The target is D-dopachrome decarboxylase from Sarcopterygii, a relative of macrophage migration inhibitory factor. Its sequence is: MPFLDLESNLPAERFPEEFVKKLCSTAAQALGKPEERVNVSIRPGLPMLIGGSMTPCVQLLISSIGVVGTAEQNKGHSAKFFEFLTRELKLPEDRIILRFFPLETWQVGKKGTVMTFL

The site is made mostly of loops, and the binder facing it is a 119-residue nanobody that starts as: DVQLVESGGGLVQAGGSLRLSCAASGFTFSKTVMYWGRQAPGKGREWVSGIFNGGSFKAYAKSVKGRFTISRDNAKNTLYLQMNNLKPEDTALYYCARMHPSPDELEYWGQGTQVTVSS

Predicted structure:
């Protein structure tokens, strides 16, 4: 179950519904997960610094049960997400940070319990 | 019609000060992140400073931190850059720009104002 949390200082108009759908599809393909199990949220218009600069930037947190647990896996994911973000947002690579966060089933709550028991 | 008009540049001795202004029109200035950038001869554009909508959150390039102060007056639609302790390496054409809301457009830069710092 992937979770994508995007933070940016770009205004909300830069993240239309089409962008959110494309991000869902990209994440599903990159992580090898069904698109309907990908969860996306966008937080635009934030005061942000990357590298001490306030120029347009994005930080994407990619959390998942499985598939993000090794450097080699995440290297492959990073290439796909960077290609997507640079293309869709027209940002240079140095204005993008990805964070990968492996989750265990007991760290994800759903239906009043944790995924360990579902 | 978006317009950004820079002023206040000039020739100054090293160690001197200048105050740049940028008059903005054609967009909601108070809801827009604003920047100063510069371009020295034979070099690419360099981000200098940025200021968020409300005016309290500011950032500076390492090369100008402690010497330059960005500010804005949202009632007058005006962006400022106070430049103190100027150095010859600050010589450049200075531009103001806004963070553009459209994903299909580049950041908008003004016409620029020349700052020349003599040693």
């Amino acid at each position: 179950m992937p979770f994508l949390d995007l933070e940016s200082n770009l205004p909300a108009e830069r993240f239309p519904e089409e962008f959110v759908k494309k991000l869902c599809s990209t994440a599903a393909q990159a992580l090898g997960k069904p698109e309907e199990r990908v969860n996306v949220s966008i937080r635009p218009g934030l005061p942000m610094l990357i590298g001490g600069s306030m120029t347009p930037c994005v930080q994407l947190l990619i959390s998942s049960i499985g598939v993000v647990g090794t450097a080699e896996q995440n290297k492959g994911h990073s290439a796909k997400f960077f290609e997507f973000l640079t293309r869709e947002l027209k940002l240079p690579e140095d204005r993008i940070i990805l964070r990968f966060f492996p989750l265990e089933t007991w760290q994800v709550g759903k239906k009043g319990t944790v995924m360990t028991f579902l | 019609d978006v317009q950004l008009v820079e002023s206040g540049g000039g020739l100054v001795q090293a160690g001197g000060s200048l105050r740049l202004s940028c008059a903005a029109s054609g967009f909601t200035f108070s809801k827009t992140v604003m920047y100063w950038g510069r371009q020295a001869p034979g070099k690419g554009r360099e981000w200098v400073s940025g200021i968020f909508n409300g005016g309290s959150f500011k950032a500076y390039a390492k090369s100008v931190k402690g010497r330059f102060t960005i500010s804005r007056d949202n009632a007058k639609n005006t962006l400022y850059l106070q430049m103190n302790n100027l150095k010859p390496e600050d010589t450049a054409l200075y531009y103001c720009a806004r963070m553009h809301p459209s994903p299909d457009e580049l950041e908008y830069w003004g016409q620029g104002t020349q700052v020349t710092v003599s040693s």

Numbering is sequential along each chain, without any antibody scheme. Every structure here is computed, and so is every outcome drawn from it; nothing is measured.

The target's loop from Gly45 to Pro56 offers largely nonpolar surface, with further patches around Asn9 to Arg14 and Leu89 to Pro92. At the start, the long loop meets the binder's Tyr35 in CDR1, Trp47 in the framework, and Phe52, Phe57 and Ala59 in CDR2. The binder's Met99 and Pro103, in CDR3, reach the Asn9 to Arg14 patch. Each round mutates the best design so far, called the parent, and is compared with it.

Round 1 puts phenylalanine in place of Tyr35 and glutamate in place of Pro101. Tyr35 hydrogen-bonds to the backbone of the target's Met54 and rests against Thr55 and Pro56, while Pro101 only grazes the target's Pro11, Glu13 and Arg14. The substitutions reduce predicted affinity, and the parent stays. The variant cannot be placed reliably on the target. Phenylalanine lacks the hydroxyl needed for that hydrogen bond, and removing a proline may loosen CDR3, so either mutation could be responsible.

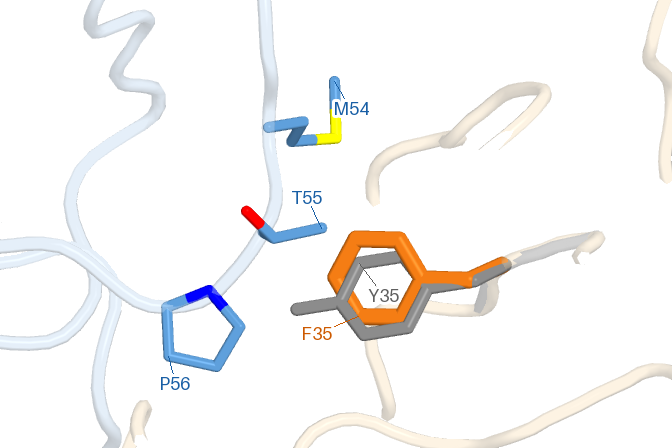
Phenylalanine in place of Tyr35, overlaid on the parent's pose, with the old side chain gray, the new one orange and the target's Met54, Thr55 and Pro56 blue. Only one of the repeated predictions is pictured each time, with dashes for its possible hydrogen bonds; the text counts only contacts that most of the models share.

Round 2 tries isoleucine in place of Val33 in CDR1 and valine in place of Ile51 in CDR2. Both old residues just brush the target's Met54. With these mutations, the binder is predicted to hold the target more firmly, and both are carried forward. Ile33 now packs against Met54, as does the binder's Tyr35, while Val51 remains marginal. Isoleucine's extra carbon plausibly fills space beside the methionine, though the two effects cannot be separated.

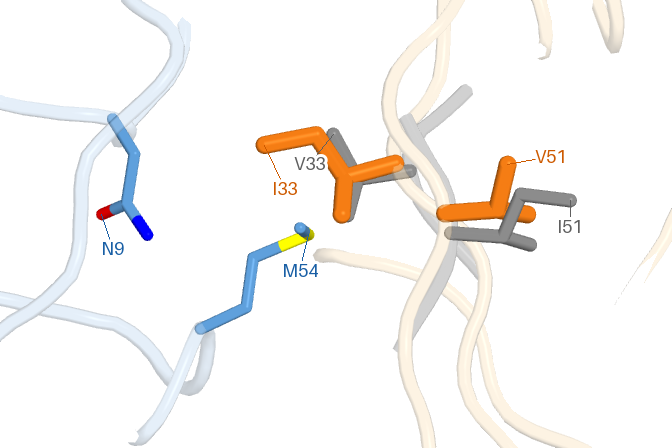
Isoleucine in place of Val33 and valine in place of Ile51, with the target's Asn9 and Met54.

Round 3 places methionine where Phe57 lies against the target's Pro47, Met48, Leu49 and Met54. Put simply, the mutation makes the modelled binder stick far less tightly, and it is dropped. No trustworthy pose emerges. Since methionine is also nonpolar, the likely loss is the broad, rigid face of the ring.

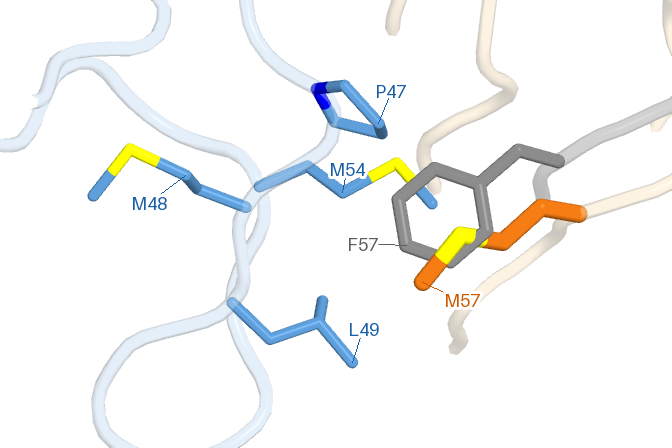
Methionine in place of Phe57, with the target's Pro47, Met48, Leu49 and Met54.

Round 4 combines threonine in place of Phe52 with tyrosine in place of Leu106 in CDR3. Phe52 covers the target's Gly45, Leu46 and Pro47, and Leu106 skims its Arg14, Pro56 and Lys90. On this prediction, the pair would make binding much weaker, so the parent stands. The pose is too uncertain to read contacts from. Small, polar threonine probably cannot cover what the ring did, but the tyrosine may contribute too.

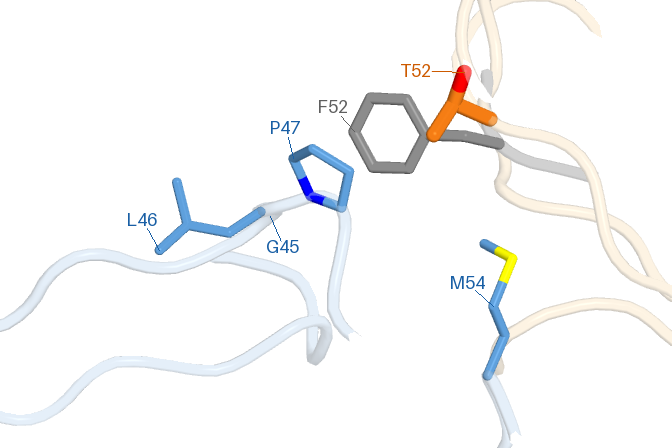
Threonine in place of Phe52, with the target's Gly45, Leu46, Pro47 and Met54.

Round 5 puts tyrosine in place of Glu105, which has no consistent target contact, and phenylalanine in place of Leu106, which lightly touches the target's Arg14, Pro56 and Lys90. When these are introduced into the parent, predicted binding improves, and the variant becomes the parent. Neither new ring settles against the target, so the contacts do not explain the gain.

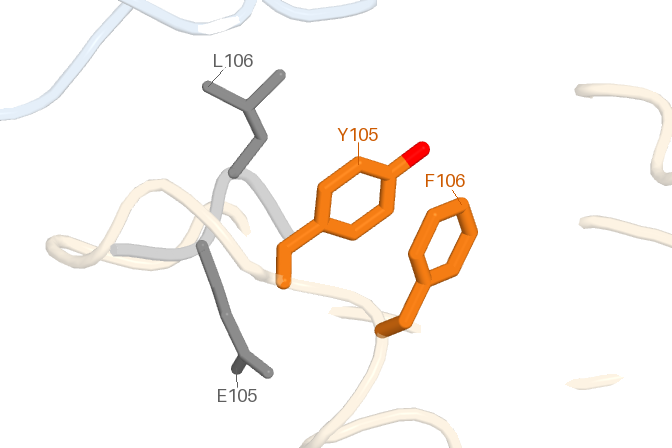
Tyrosine in place of Glu105 and phenylalanine in place of Leu106, with the old binder overlaid on the new pose and no target residue near enough to draw.

Round 6 tries tryptophan in place of Val51 and leucine in place of Phe57. Val51 hardly reaches the target's Met54, whereas Phe57 sits against its Pro47, Leu49 and Met54. The pair is worth a look, because it severely impairs computed binding; neither mutation is kept. There is no dependable pose to inspect. Leucine may be a poor substitute for a flat ring, and bulky tryptophan may distort the base of CDR2.

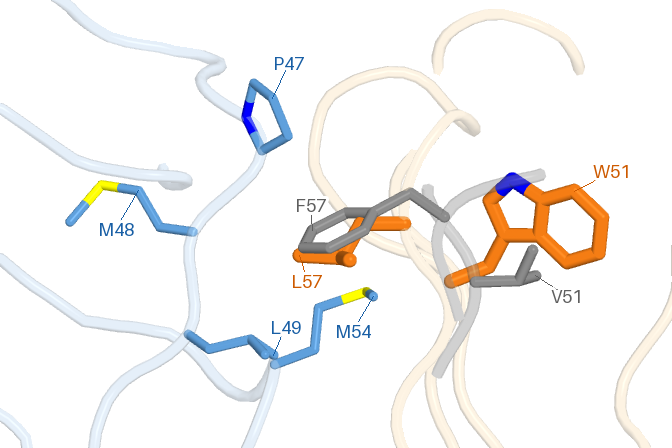
Tryptophan in place of Val51 and leucine in place of Phe57, overlaid on the parent's pose, with the target's Pro47, Met48, Leu49 and Met54.

Round 7 puts leucine back in place of Phe106 and methionine in place of Glu107. Neither old residue touches the target steadily. The substitutions enhance predicted affinity, and both pass into the parent. Leu106 now packs against the target's Pro56 and Leu91, and Met107 joins it on Pro56. Elsewhere, the binder's Trp47 and Met99 lose their packing on the target's Met54 and Pro11, respectively. The new nonpolar cover around Pro56 seems to outweigh those losses.

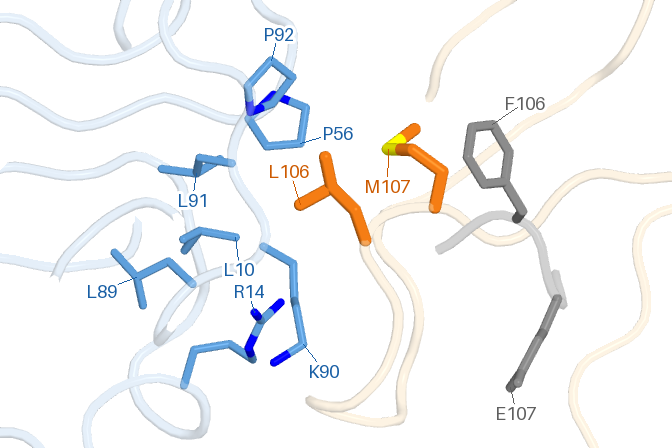
Leucine in place of Phe106 and methionine in place of Glu107, the old binder overlaid on the new pose, with target residues including Pro56, Lys90 and Leu91.

Round 8 pairs leucine in place of Phe52 with alanine in place of Asp104 in CDR3. Phe52 rests on the target's Leu46 and Pro47, and Asp104 grazes its Lys90. With these mutations, the binder is expected to hold the target far less firmly, and the parent is retained. Leu52 meets the target's Pro47 and Met54 but not Leu46, Ala104 still grazes Lys90, and the binder's Phe57 loses the target's Met48. Leucine may fit the loop less well than a ring, although removing a negative charge near lysine could also matter.

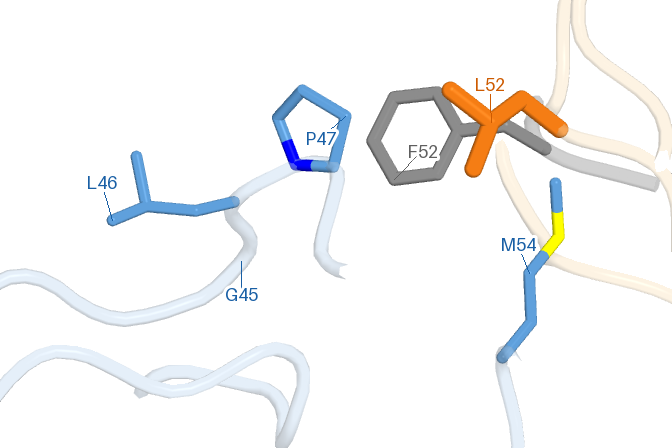
Leucine in place of Phe52, with the target's Gly45, Leu46, Pro47 and Met54.

Round 9 tries serine in place of Ile33 and tryptophan in place of Asp104. Ile33 packs against the target's Asn9 and Met54, while Asp104 lies at the fringe of its Lys90. Put simply, the pair is predicted to make this binder stick much less tightly, and it is set aside. Ser33 makes no lasting contact, and Trp104 only brushes Lys90. Lost nonpolar packing at position 33 would agree with round 2, but again a second mutation clouds the reading.

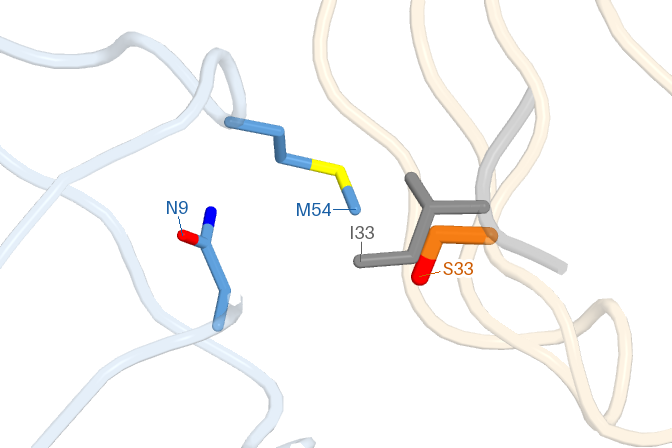
Serine in place of Ile33, with the target's Asn9 and Met54.

Round 10 makes a single mutation, tryptophan in place of Leu106, which lies against the target's Pro56 and Leu91. On this prediction, tryptophan would make binding weaker, so leucine stays. Trp106 keeps Pro56 but trades Leu91 for the target's Pro92. The binder's Pro103 gains packing on the target's Arg14, while Phe57 loses the target's Met48. The larger side chain probably nudges the binder into a less favorable seating.

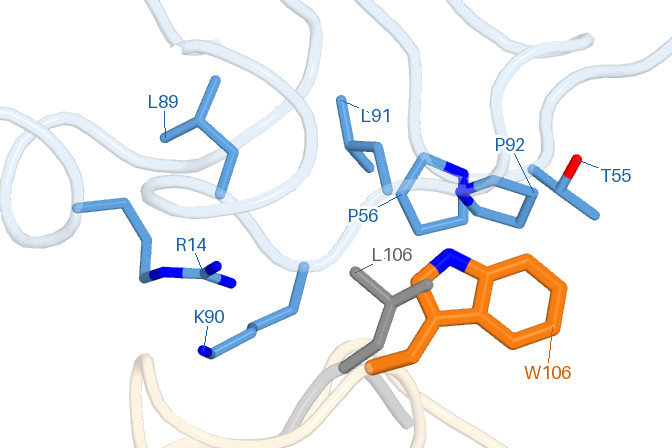
Tryptophan in place of Leu106, with target residues including Arg14, Pro56, Leu91 and Pro92.

Round 11 puts asparagine in place of Phe57 and phenylalanine in place of Tyr105. Phe57 spans the target's Pro47, Met48, Leu49 and Met54, and Tyr105 just reaches its Arg14. When the pair enters the parent, modelled binding is greatly weakened, and neither is retained. Asn57 only skims Pro47 and Met54, while Phe105 makes a backbone hydrogen bond with Arg14. That bond apparently cannot make up for a small polar group facing a nonpolar patch.

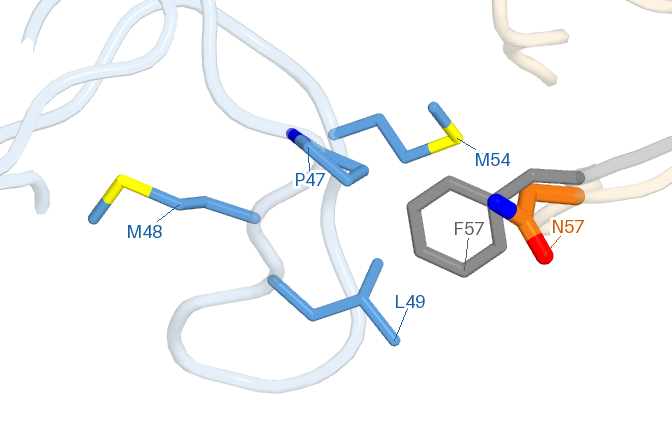
Asparagine in place of Phe57, with the target's Pro47, Met48, Leu49 and Met54.

Round 12 returns to isoleucine in place of Val51 and glutamate in place of Met107. Val51 brushes the target's Met54, and Met107 leans on its Pro56. The pair deserves a look, because it sharply impairs predicted binding, leaving the parent unchanged. Both new residues keep those contacts, and the binder's Met99 regains the target's Pro11, but Leu106 loses the target's Leu91. A charge may be costly beside Pro56, where it must shed water, though Ile51 cannot be ruled out.

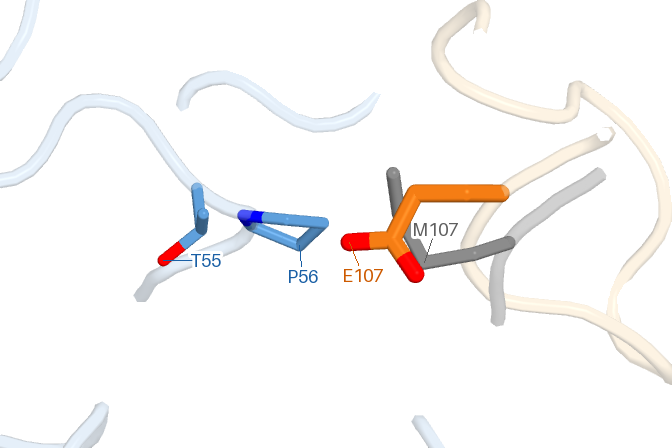
Glutamate in place of Met107, with the target's Thr55 and Pro56.

Round 13 tests threonine in place of Phe52 on its own. In the parent, the ring lies on the target's Leu46 and Pro47. The substitution greatly reduces predicted affinity and is not kept. Thr52 makes only glancing contact with the target's Pro47 and Met54. The binder's Trp47 picks up the target's Gly52, while Phe57 loses the target's Met48. Here the cost belongs to position 52 alone, most likely because threonine leaves the loop uncovered.

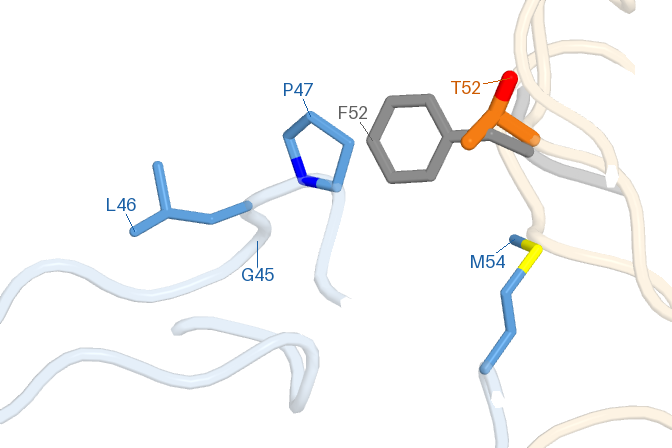
Threonine in place of Phe52, beside the target's Gly45, Leu46, Pro47 and Met54.

Round 14 tries valine in place of Phe52 and histidine in place of Phe57. Between them, the old rings cover the target's Leu46 through Leu49 and Met54. With both mutations, the modelled binder holds the target much less firmly, and the parent remains. Val52 packs only against Met54, which His57 scarcely touches. Histidine is aromatic but smaller and more polar than phenylalanine, so a ring alone may not suffice, though valine could account for much of the loss.

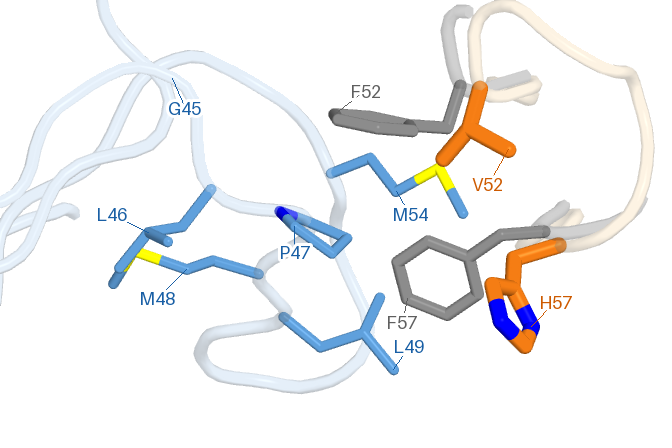
Valine in place of Phe52 and histidine in place of Phe57, with the target's Gly45 through Leu49 and Met54.

Round 15 puts valine in place of Met99, which touches the target's Asn9, Leu10 and Pro56. Put simply, valine is predicted to make this binder stick more tightly, and it joins the parent. Val99 packs against the target's Leu10 and Pro11, and the binder's Phe57 loses the target's Met48, so that contact appears dispensable. A short, branched side chain may fit better here, and it has less flexibility to give up on binding.

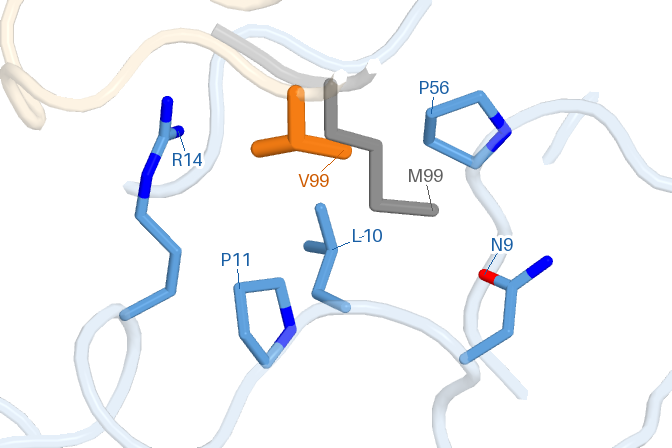
Valine in place of Met99, with the target's Asn9, Leu10, Pro11, Arg14 and Pro56.

Round 16 combines threonine in place of Phe52 with threonine in place of His100 in CDR3. Phe52 covers the target's Gly45, Leu46 and Pro47, and His100 makes a backbone hydrogen bond with its Arg14. On this prediction, the pair would make binding far weaker, and both are discarded. No pose can be assigned with confidence. Round 13 suggests that losing the ring is explanation enough, leaving the effect of Thr100 unknown.

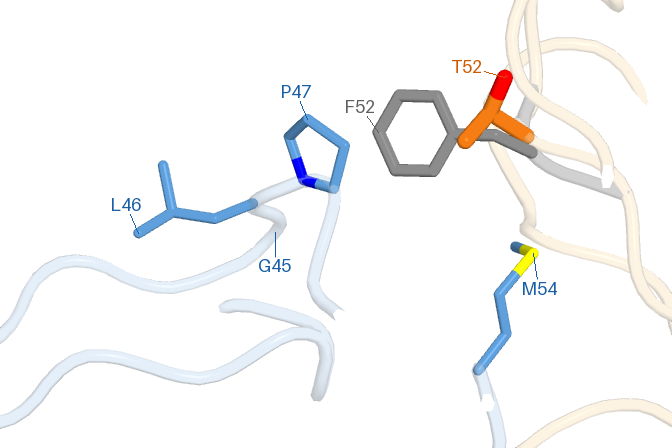
Threonine in place of Phe52, shown with the target's Gly45, Leu46, Pro47 and Met54.

Round 17 pairs threonine in place of Phe52 with glutamate in place of Tyr105. Phe52 lies along the target's Gly45 to Pro47, and Tyr105 has a backbone hydrogen bond with its Arg14. When these are introduced, predicted binding is weakened, and the parent stays. Glu105 keeps the backbone bond, but Thr52 merely grazes the target's Pro47 and Met54, and the binder's Ile33 loses the target's Asn9 and Met54. The missing ring is again the likely cause. The drop is milder than in round 13, perhaps because glutamate suits the nearby arginine, although the parents also differ.

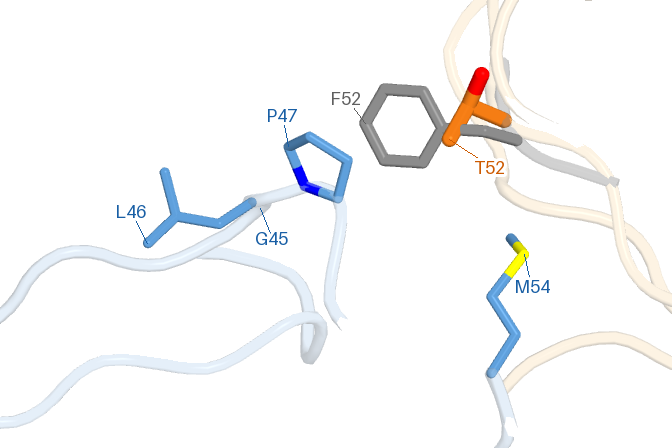
Threonine in place of Phe52, near the target's Gly45, Leu46, Pro47 and Met54.

The best design overall comes from round 15. It differs from the start by Ile33, Val51, Val99, Tyr105 and Met107, has a confidently modelled interface, and is predicted to bind far better. Its sequence is: DVQLVESGGGLVQAGGSLRLSCAASGFTFSKTIMYWGRQAPGKGREWVSGVFNGGSFKAYAKSVKGRFTISRDNAKNTLYLQMNNLKPEDTALYYCARVHPSPDYLMYWGQGTQVTVSS

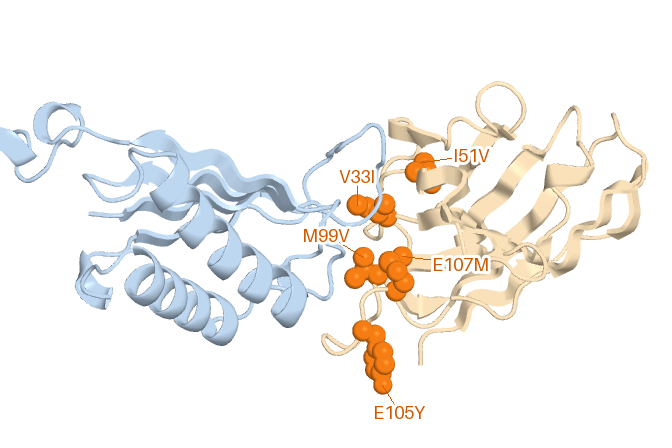
The whole final complex, with the target pale blue, the binder pale orange and the side chains that differ from the start as orange spheres.

The predictions favor a binder that covers the target's Gly45 to Pro56 loop with well-fitted nonpolar side chains. The clearest preference is for phenylalanine at binder positions 52 and 57, since every variant replacing either fares worse, including a single mutation at each. Around the target's Met54, they favor the binder's Ile33 for packing and Tyr35 for its hydrogen bond, with Val51 alongside, although that evidence comes from paired mutations.

In CDR3, the predictions favor moderately sized nonpolar residues: Val99 against the target's Leu10 and Pro11, Leu106 against its Pro56, Lys90 and Leu91, and probably Met107 against its Pro56. The binder's His100, Ser102 and Tyr105 engage the target's Arg14 through backbone hydrogen bonds, so loop shape may matter more there than side-chain identity. The choices to avoid, on these predictions, are smaller or polar replacements for the two phenylalanines, tryptophan at 106 and, less certainly, serine at 33 or a negative charge at 107.